# Reading a Minibinder Interface, Swap by Swap

The target is an AMP-binding enzyme from Kutzneria buriramensis.

Target sequence: MSVALKIPSVLTMLRLTAQRYPKIVAVKDTYRKLTYESLLDEVRRLASYLRDLGVRPGTLVASCLPRGVAAVVTQAAVFTAGAVHVPIDADHPDELVSRLLDGVNARYLVVERERRVIGDVRQIAFGAPGIDESSPDEA

Starting binder, 73 residues: DDDDDEYSQEEDFISFIANSVARYLKVPDKKAKKFLKKMKKFFKKNGFKKNILLTAKAEKKLQEFVQKLKKEQ

Backbone model:
């Protein structure tokens, strides 16, 4: 019996791909491109920031972001934190966003700019300076 | 891509994961389109609507599927 090479976790596959191809564009949209090294840096910083705000495995983290780089980074960061991602269409008016958040009881919302939502919801501005200050290697 | 309008909300993330896995496995460029279609089909079948990629159970299913695709190389 031979031992088959085991496929590692998604996060490990991403890390190894980034290690091998750090300068290859991993994601792009109309306005931005991120290489693998830049993407993973942003993912790690956002995941660390979410955990600092109290996000734990199983926590619901909503996003209200347009399609593109920010949405991909956010989804990957929520996954890295072990949390559950709840995508909300950024084109929804604030009232609908509030109702959707209340319906699932989500207390965290990642946005490009603050929304007028009702309830006890922590809004996280994508690209905020506090995210950059949460270094992934401080251990 | 245009074929999957009903899943467009998470399509960017799925494409990112599929491309990253293809690169991890060193899938040749001439085979990459077929590989990506198989990955996207897997995600549609197994939990795109339920964010299945974000749970430990979904991770195991994905790993098993990727192992199968690697053996086909």
């Amino acid at each position: 019996m031979s031992v088959a090479l085991k496929i590692p976790s998604v996060l490990t596959m991403l890390r190894l791909t980034a290690q091998r191809y750090p300068k290859i564009v991993a994601v792009k949209d109309t306005y931005r491109k991120l290489t693998y090294e830049s993407l993973l840096d942003e993912v790690r910083r956002l995941a660390s920031y979410l955990r600092d705000l109290g996000v734990r495995p199983g926590t619901l983290v909503a996003s209200c972001l347009p399609r593109g780089v920010a949405a991909v980074v956010t989804q990957a960061a929520v996954f890295t934190a072990g949390a559950v991602h709840v995508p909300i269409d950024a084109d929804h008016p604030d009232e609908l966003v509030s109702r959707l958040l209340d319906g699932v009881n989500a207390r965290y919302l990642v946005v490009e700019r603050e929304r007028r939502v009702i309830g006890d919801v922590r809004q996280i501005a994508f690209g905020a300076p506090g995210i950059d200050e949460s270094s992934p290697d401080e251990a | 891509d245009d074929d999957d309008d009903e899943y467009s909300q998470e399509e960017d993330f799925i494409s990112f994961i599929a491309n990253s896995v293809a690169r991890y496995l060193k899938v040749p460029d001439k085979k990459a389109k077929k590989f990506l279609k198989k990955m996207k089909k897997f995600f549609k079948k197994n939990g795109f609507k339920k964010n299945i990629l974000l749970t430990a159970k979904a991770e195991k299913k994905l790993q098993e599927f990727v192992q199968k695709l690697k053996k086909e190389q």

The structures and binding outcomes here are all computed, not measured, and any of them could be wrong.

## Trial 1: S20H and Q63S

In the S20H and Q63S mutant, predicted target binding was greatly diminished, so the starting design stayed the baseline. On helix 1, the binder's S20 had packed on target Y36 and hydrogen-bonded to it, while its backbone bonded to target T17. On helix 3, the Q63 side chain had bonded to the backbone of target I7 and P8. With both swaps, the model could no longer place the binder confidently. A likely factor is size: histidine is bulkier than serine, and serine is too short to replace glutamine's reach.

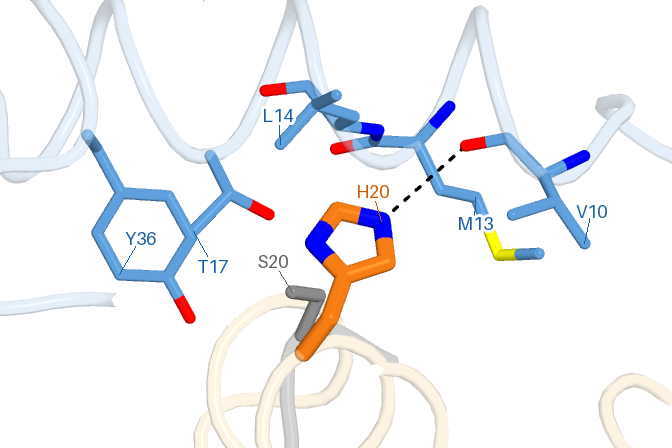
Close-up of S20H, with the old side chain in gray, the new one in orange and target residues V10, M13, L14, T17 and Y36 in blue. Here and below, any dashes link polar atoms that lie close in one sampled model; the text follows the consensus of the predictions, so the two can differ.

## Trial 2: E11P, L53D, L54D and A58F

According to the structural model, these four swaps together increased binding to the target, and they became the baseline. In a loop before helix 1, E11 had made no steady contact; P11 packed on target K28, D29, G68 and V72. On helix 3, A58 had also been idle, while F58 packed on target V10 and F79. In the loop before that helix, D53 only grazed target V84, and D54 gave up L54's packing on F79. The new nonpolar contacts may have outweighed that loss, but the whole pose shifted and no swap was tested alone.

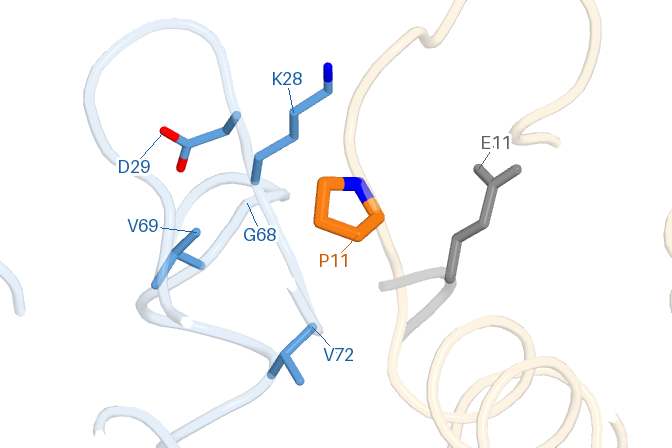
Close-up of E11P, the old binder laid onto the new pose, with target residues K28, D29, G68, V69 and V72.

## Trial 3: F13V and L62W

With F13V and L62W in place, the binder was predicted to fall far short of the baseline, which stood. F13, on helix 1, had packed on target Q75, A76 and F79; V13 kept Q75 and added V72 but lost the other two. On helix 3, W62 traded L62's packing on target I7 for S9, V10 and M13, plus a side-chain hydrogen bond to the backbone of P8. So extra contacts at one position did not rescue the design. Valine's smaller side chain probably filled less of the space beside F79.

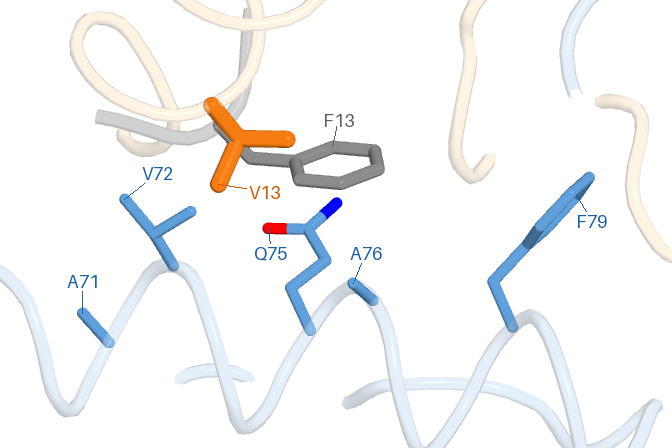
Close-up of F13V, with target residues A71, V72, Q75, A76 and F79.

## Trial 4: F16Y, N19Y, R23K and E59A

This variant was predicted to be much less able to bind the target, and the baseline held. Three of the positions lie on helix 1. F16 had packed on target L14, A26, V27, L39 and V72, N19 had only grazed Y36, and R23 had packed on Y36 and hydrogen-bonded to it. On helix 3, E59's side chain had bonded to the backbone of target V10. The model found no confident placement for the variant. Tyrosine would bring a polar hydroxyl into F16's greasy surroundings, and alanine cannot make E59's hydrogen bond; either could have contributed.

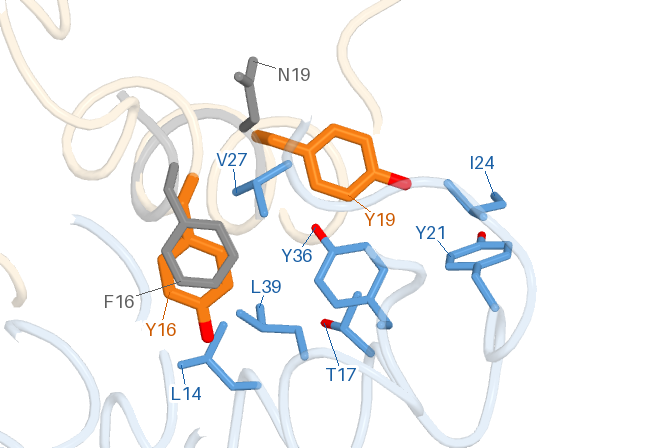
Close-up of F16Y and N19Y, the variant laid onto the earlier design's pose, with target residues L14, T17, Y21, I24, V27, Y36 and L39.

## Trial 5: D12E, S20D, V21L and D53N

The computed binding call for this set was a loss, and the baseline was kept. In the loop before helix 1, E12 formed a salt bridge with target R67, which D12 had only grazed. N53 gained contacts with target F79 and H85, and L21 added I7 to V21's contact with M13. D20, however, lost S20's packing and hydrogen bond with Y36, turning to T17 and the backbone of L14. The charged side chain may have suited that spot poorly, though the pose also shifted and P11 lost its contacts with target K28 and G68.

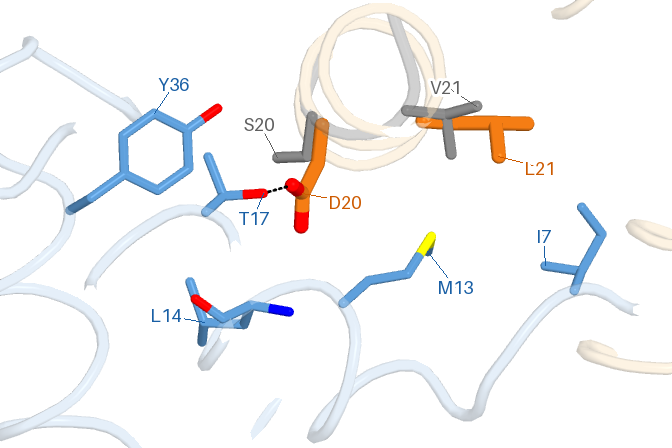
Close-up of S20D and V21L, with target residues I7, M13, L14, T17 and Y36.

## Trial 6: D3A and Q63G

D3A and Q63G weakened predicted binding to the target, leaving the baseline in place. D3, near the binder's flexible start, touched nothing steadily before or after. Q63, on helix 3, had packed on target K6 and I7, with its side chain bonded to the backbone of I7. G63 has no side chain to do either and only grazed I7. That makes Q63G the likelier source of the loss, although the pair was not separated.

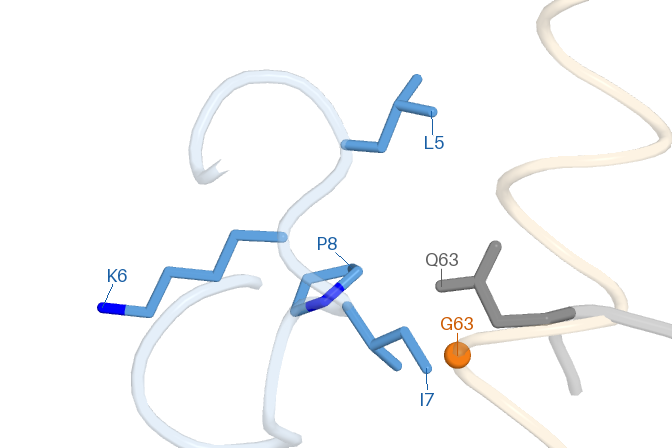
Close-up of Q63G, with target residues L5, K6, I7 and P8.

## Trial 7: P11F and I52Q

In the P11F and I52Q mutant, predicted target binding was diminished, and the baseline remained. P11 had packed on target K28, D29, G68 and V72, whereas F11 merely brushed R67. I52, in the loop before helix 3, had packed on target F79; Q52 moved to V84 and bonded to the backbone of H85. The larger phenylalanine probably did not fit where the compact proline had sat.

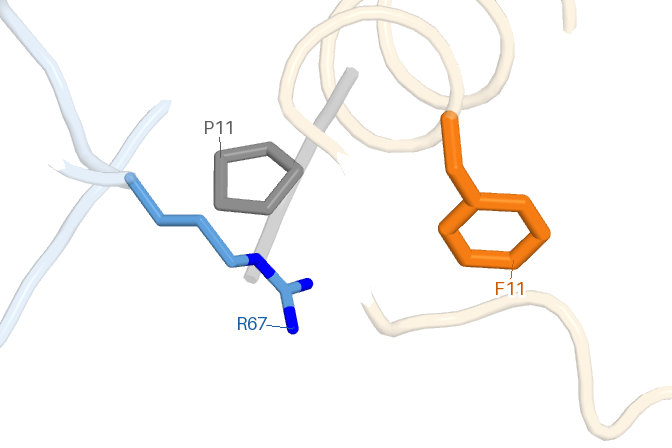
Close-up of P11F, the old binder laid onto the new pose, with target residue R67.

## Trial 8: Y24L and E59D

According to the structural model, Y24L and E59D decreased binding to the target, so neither was carried forward. On helix 1, Y24 had packed on target P8, M13 and L16. L24 kept the last two and added T17 and R20, but lost P8. On helix 3, D59 kept E59's hydrogen bond to the backbone of target V10 but no longer packed on V10 itself. Leucine's missing aromatic ring and aspartate's shorter reach are both plausible causes.

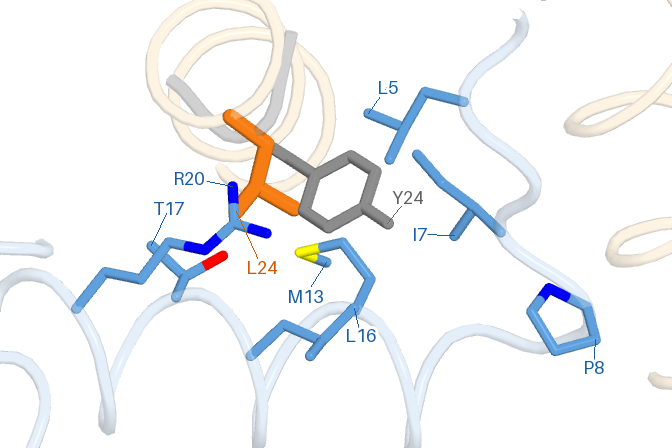
Close-up of Y24L, with target residues L5, I7, P8, M13, L16, T17 and R20.

## Trial 9: E10L and F13H

With E10L and F13H in place, the binder was predicted to underperform the baseline badly, and the baseline stayed. E10, in the loop before helix 1, had packed on target D29 and R67, despite sharing D29's negative charge. F13 had packed on target Q75, A76 and F79. The variant had no confident pose. Histidine is more polar than phenylalanine, which may have suited the contact with F79 less well.

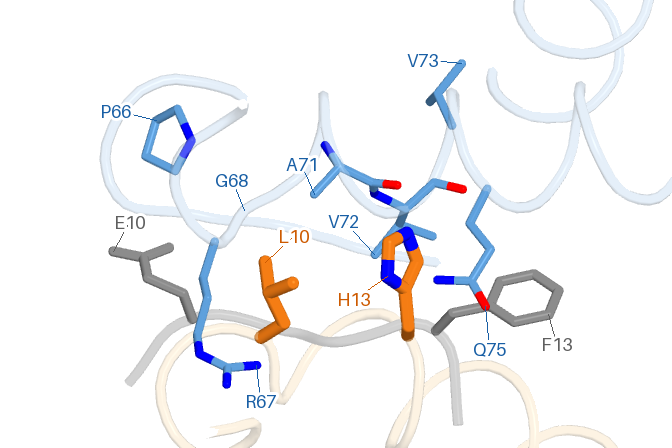
Close-up of E10L and F13H, the variant laid onto the earlier design's pose, with target residues P66, R67, G68, A71, V72, V73 and Q75.

## Trial 10: P11Q, F16I, E59F and Q63Y

This variant was predicted to be far less able to bind the target, and the baseline was unchanged. The swaps touched P11's packing near target K28 and G68, F16's nonpolar pocket, E59's hydrogen bond to the V10 backbone and Q63's bond to the I7 backbone. No confident pose survived. Isoleucine is smaller than phenylalanine, and phenylalanine cannot replace E59's side-chain bond, but four simultaneous changes leave the cause open.

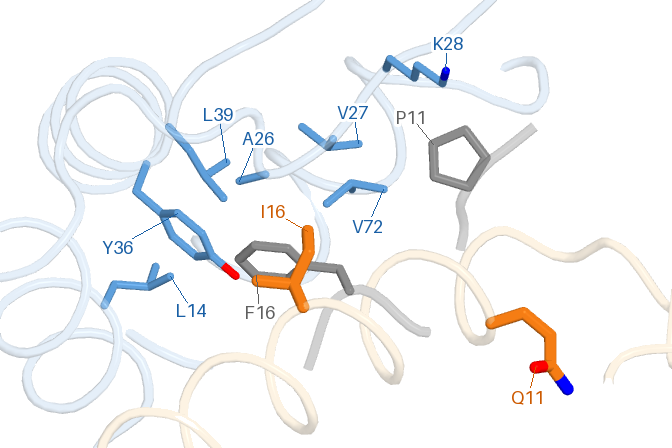
Close-up of P11Q and F16I, with target residues L14, A26, V27, K28, Y36, L39 and V72.

## Trial 11: T55R and Q63E

The computed binding call for T55R and Q63E was a gain, and the pair joined the baseline. Both sit on helix 3. T55 had packed on target F79; R55 did too, while adding G82 and a side-chain hydrogen bond to the backbone of F79. E63 kept Q63's packing on target I7 but lost K6 and the bond to I7's backbone. Arginine's longer, polar side chain offers the clearer explanation, though the two swaps came together.

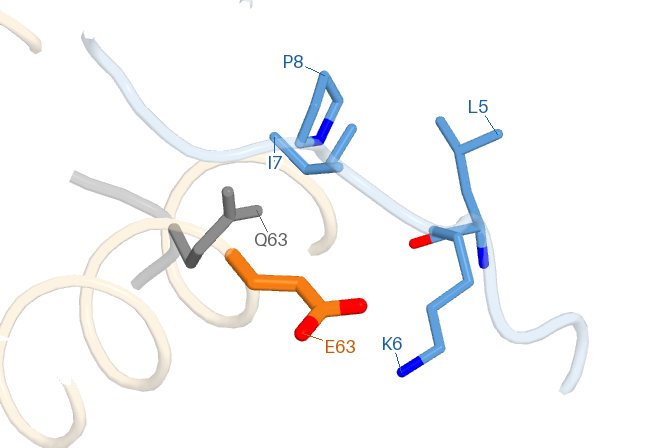
Close-up of Q63E, with target residues L5, K6, I7 and P8.

## Trial 12: K26R, F48N, E59K and E63V

K26R, F48N, E59K and E63V sharply weakened predicted binding to the target, and the baseline stood. R26, just past helix 1, kept a positive charge near target R20 but lost K26's packing on it. N48, in the loop before helix 3, lost F48's contact with target F79. K59 lost the hydrogen bond to the V10 backbone and moved to P8, while V63 still packed on I7. Replacing nonpolar F48 with polar asparagine probably hurt, as may have E59's reversed charge.

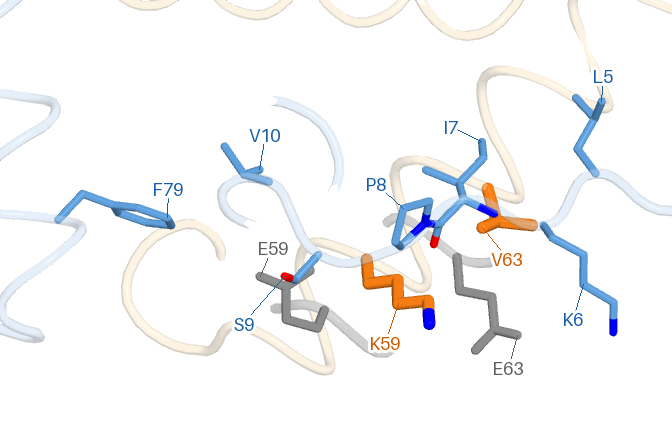
Close-up of E59K and E63V, with target residues L5, K6, I7, P8, S9, V10 and F79.

## Trial 13: P11D, Y24W, F48L and F58I

In this four-swap mutant, predicted target binding was greatly diminished, and the baseline held. P11 had packed beside target K28 and D29, Y24 on P8, M13 and L16, and F48 on F79; F58 had only grazed V10 and F79. The variant had no confident pose. Tryptophan is bulkier than tyrosine, and F48L and F58I each removed an aromatic ring, but the contacts cannot say which mattered most.

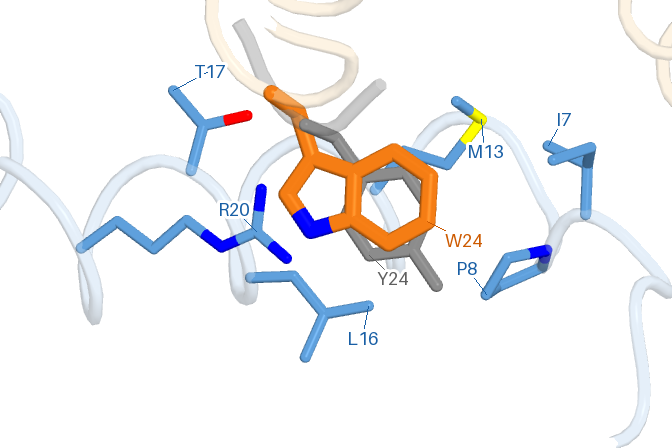
Close-up of Y24W, with target residues I7, P8, M13, L16, T17 and R20.

## Trial 14: R23K and E63M

According to the structural model, R23K and E63M greatly decreased binding to the target, and the baseline stayed. On helix 1, K23 still packed on target T17, Y21 and Y36, as R23 had, but lost the hydrogen bond to Y36. On helix 3, M63 packed on I7 just as E63 had. The lost bond is the most visible difference at the swapped positions, though it may not account for so large a drop.

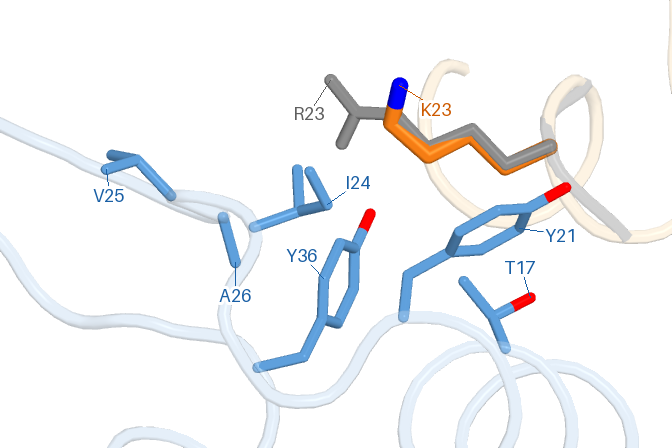
Close-up of R23K, with target residues T17, Y21, I24, V25, A26 and Y36.

## Trial 15: E10D and L25K

With E10D and L25K in place, the binder was predicted to trail the baseline by a wide margin, so the baseline was kept. E10 had sat near target D29, which shares its negative charge; aspartate keeps that charge on a shorter side chain. L25, on helix 1, had only grazed target I7. The variant lost its confident pose. Putting a charged lysine where a nonpolar leucine had been is the more drastic change, and so the likelier cause.

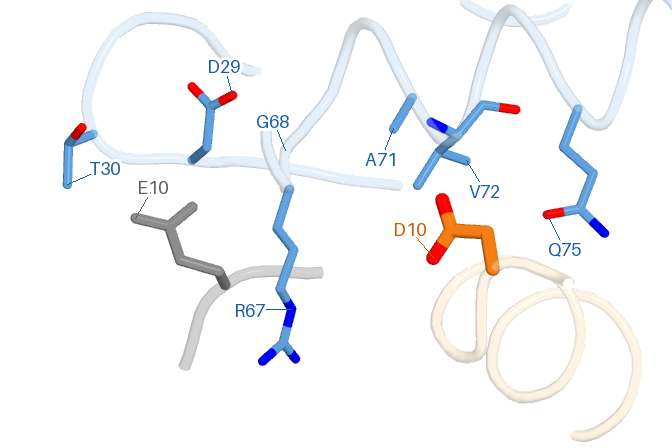
Close-up of E10D, the variant laid onto the earlier design's pose, with target residues D29, T30, R67, G68, A71, V72 and Q75.

## Trial 16: E10D and S20A

This variant was predicted to be better able to bind the target, and both swaps entered the baseline. D10 only grazed target V27, K28 and R67, no longer crowding D29. A20 gave up S20's hydrogen bond and packing with Y36 but packed on L14 and T17, keeping its backbone bond to T17. Alanine's small, nonpolar side chain probably suited L14. E10D had failed alongside L25K, so its partner evidently mattered, but the credit here remains shared.

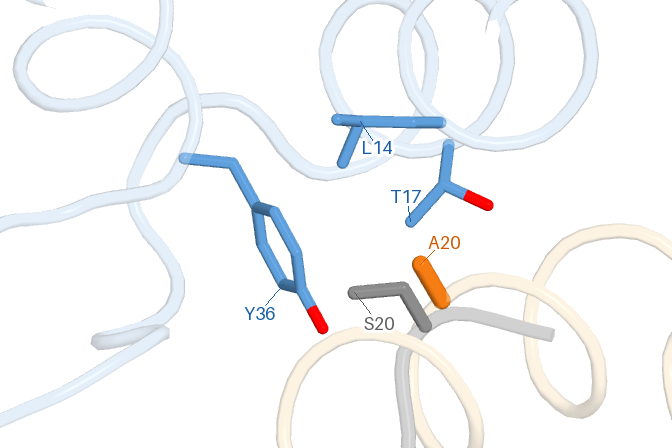
Close-up of S20A, with target residues L14, T17 and Y36.

## Trial 17: F16M, A20P, I52L and F58K

The computed binding call for this set was a heavy loss, and the baseline was unchanged. F16 had filled its nonpolar pocket, A20 had packed on target L14 and T17, I52 on F79, and F58 on V10 and F79. No confident pose remained. Proline within a helix usually disrupts it, and a charged lysine suits F58's nonpolar neighbors poorly; either could have contributed.

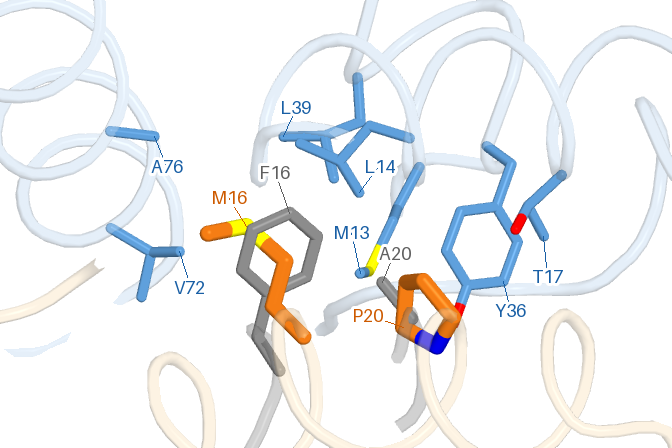
Close-up of F16M and A20P, with target residues M13, L14, T17, Y36, L39, V72 and A76.

## Trial 18: K26Q and F43M

K26Q and F43M weakened predicted binding to the target, and the baseline stood. Q26 only grazed target R20 and Y21, where K26 had packed on R20 despite their like charges. F43, on helix 2, had grazed V10, and M43 lost even that. Removing a charge clash might have been expected to help, so these contacts do not fully explain the loss.

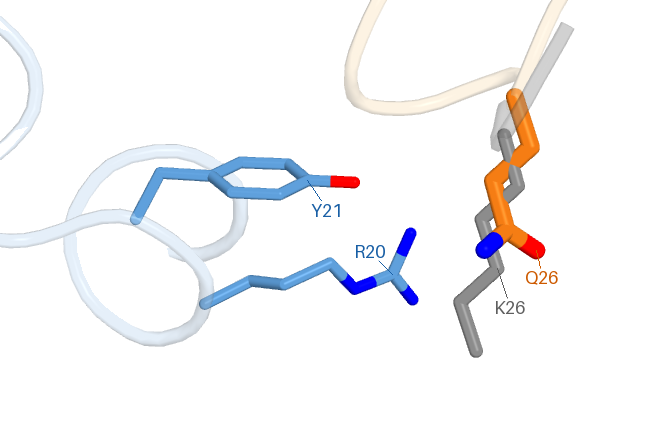
Close-up of K26Q, with target residues R20 and Y21.

## The best design

The overall best was the design from trial 16, predicted to bind far better than the start, with a confident modelled pose. It carries E10D, E11P, S20A, L53D, L54D, T55R, A58F and Q63E.

Final binder: DDDDDEYSQDPDFISFIANAVARYLKVPDKKAKKFLKKMKKFFKKNGFKKNIDDRAKFEKKLEEFVQKLKKEQ

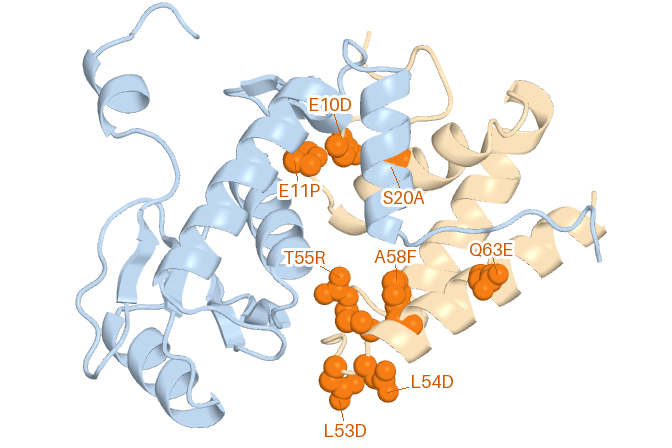
The whole final complex, with the target in pale blue, the binder in pale orange and the side chains that differ from the start as orange spheres.

## What this target wants from a binder

The predictions favor a nonpolar, aromatic core on helix 1. F16 sits among target L14, A26, V27, L39 and V72, and every set that replaced it with tyrosine, isoleucine or methionine lost heavily. F13, beside Q75 and A76, fared no better as valine or histidine. Y24 seems best kept as well: sets with leucine or tryptophan there both lost.

Around that core, the model favors a small residue at position 20, where alanine was carried forward and sets with histidine, aspartate or proline lost. R23 should stay arginine, since it bonds to target Y36 and both sets with lysine fell sharply.

On helix 3, E59 looks valuable for its side-chain bond to the backbone of V10; alanine, aspartate, phenylalanine and lysine all appeared in losing sets. R55 and F58 address F79, and F58 also reaches V10. Glutamate is the favored choice at position 63, though the contacts do not show why. In the loop before helix 1, proline at 11 outlasted phenylalanine, glutamine and aspartate.

The swaps to avoid are polar or charged groups in the nonpolar core, proline inside helix 1, and lysine at L25. Because every trial combined swaps, these remain leads for single-swap tests, not settled rules.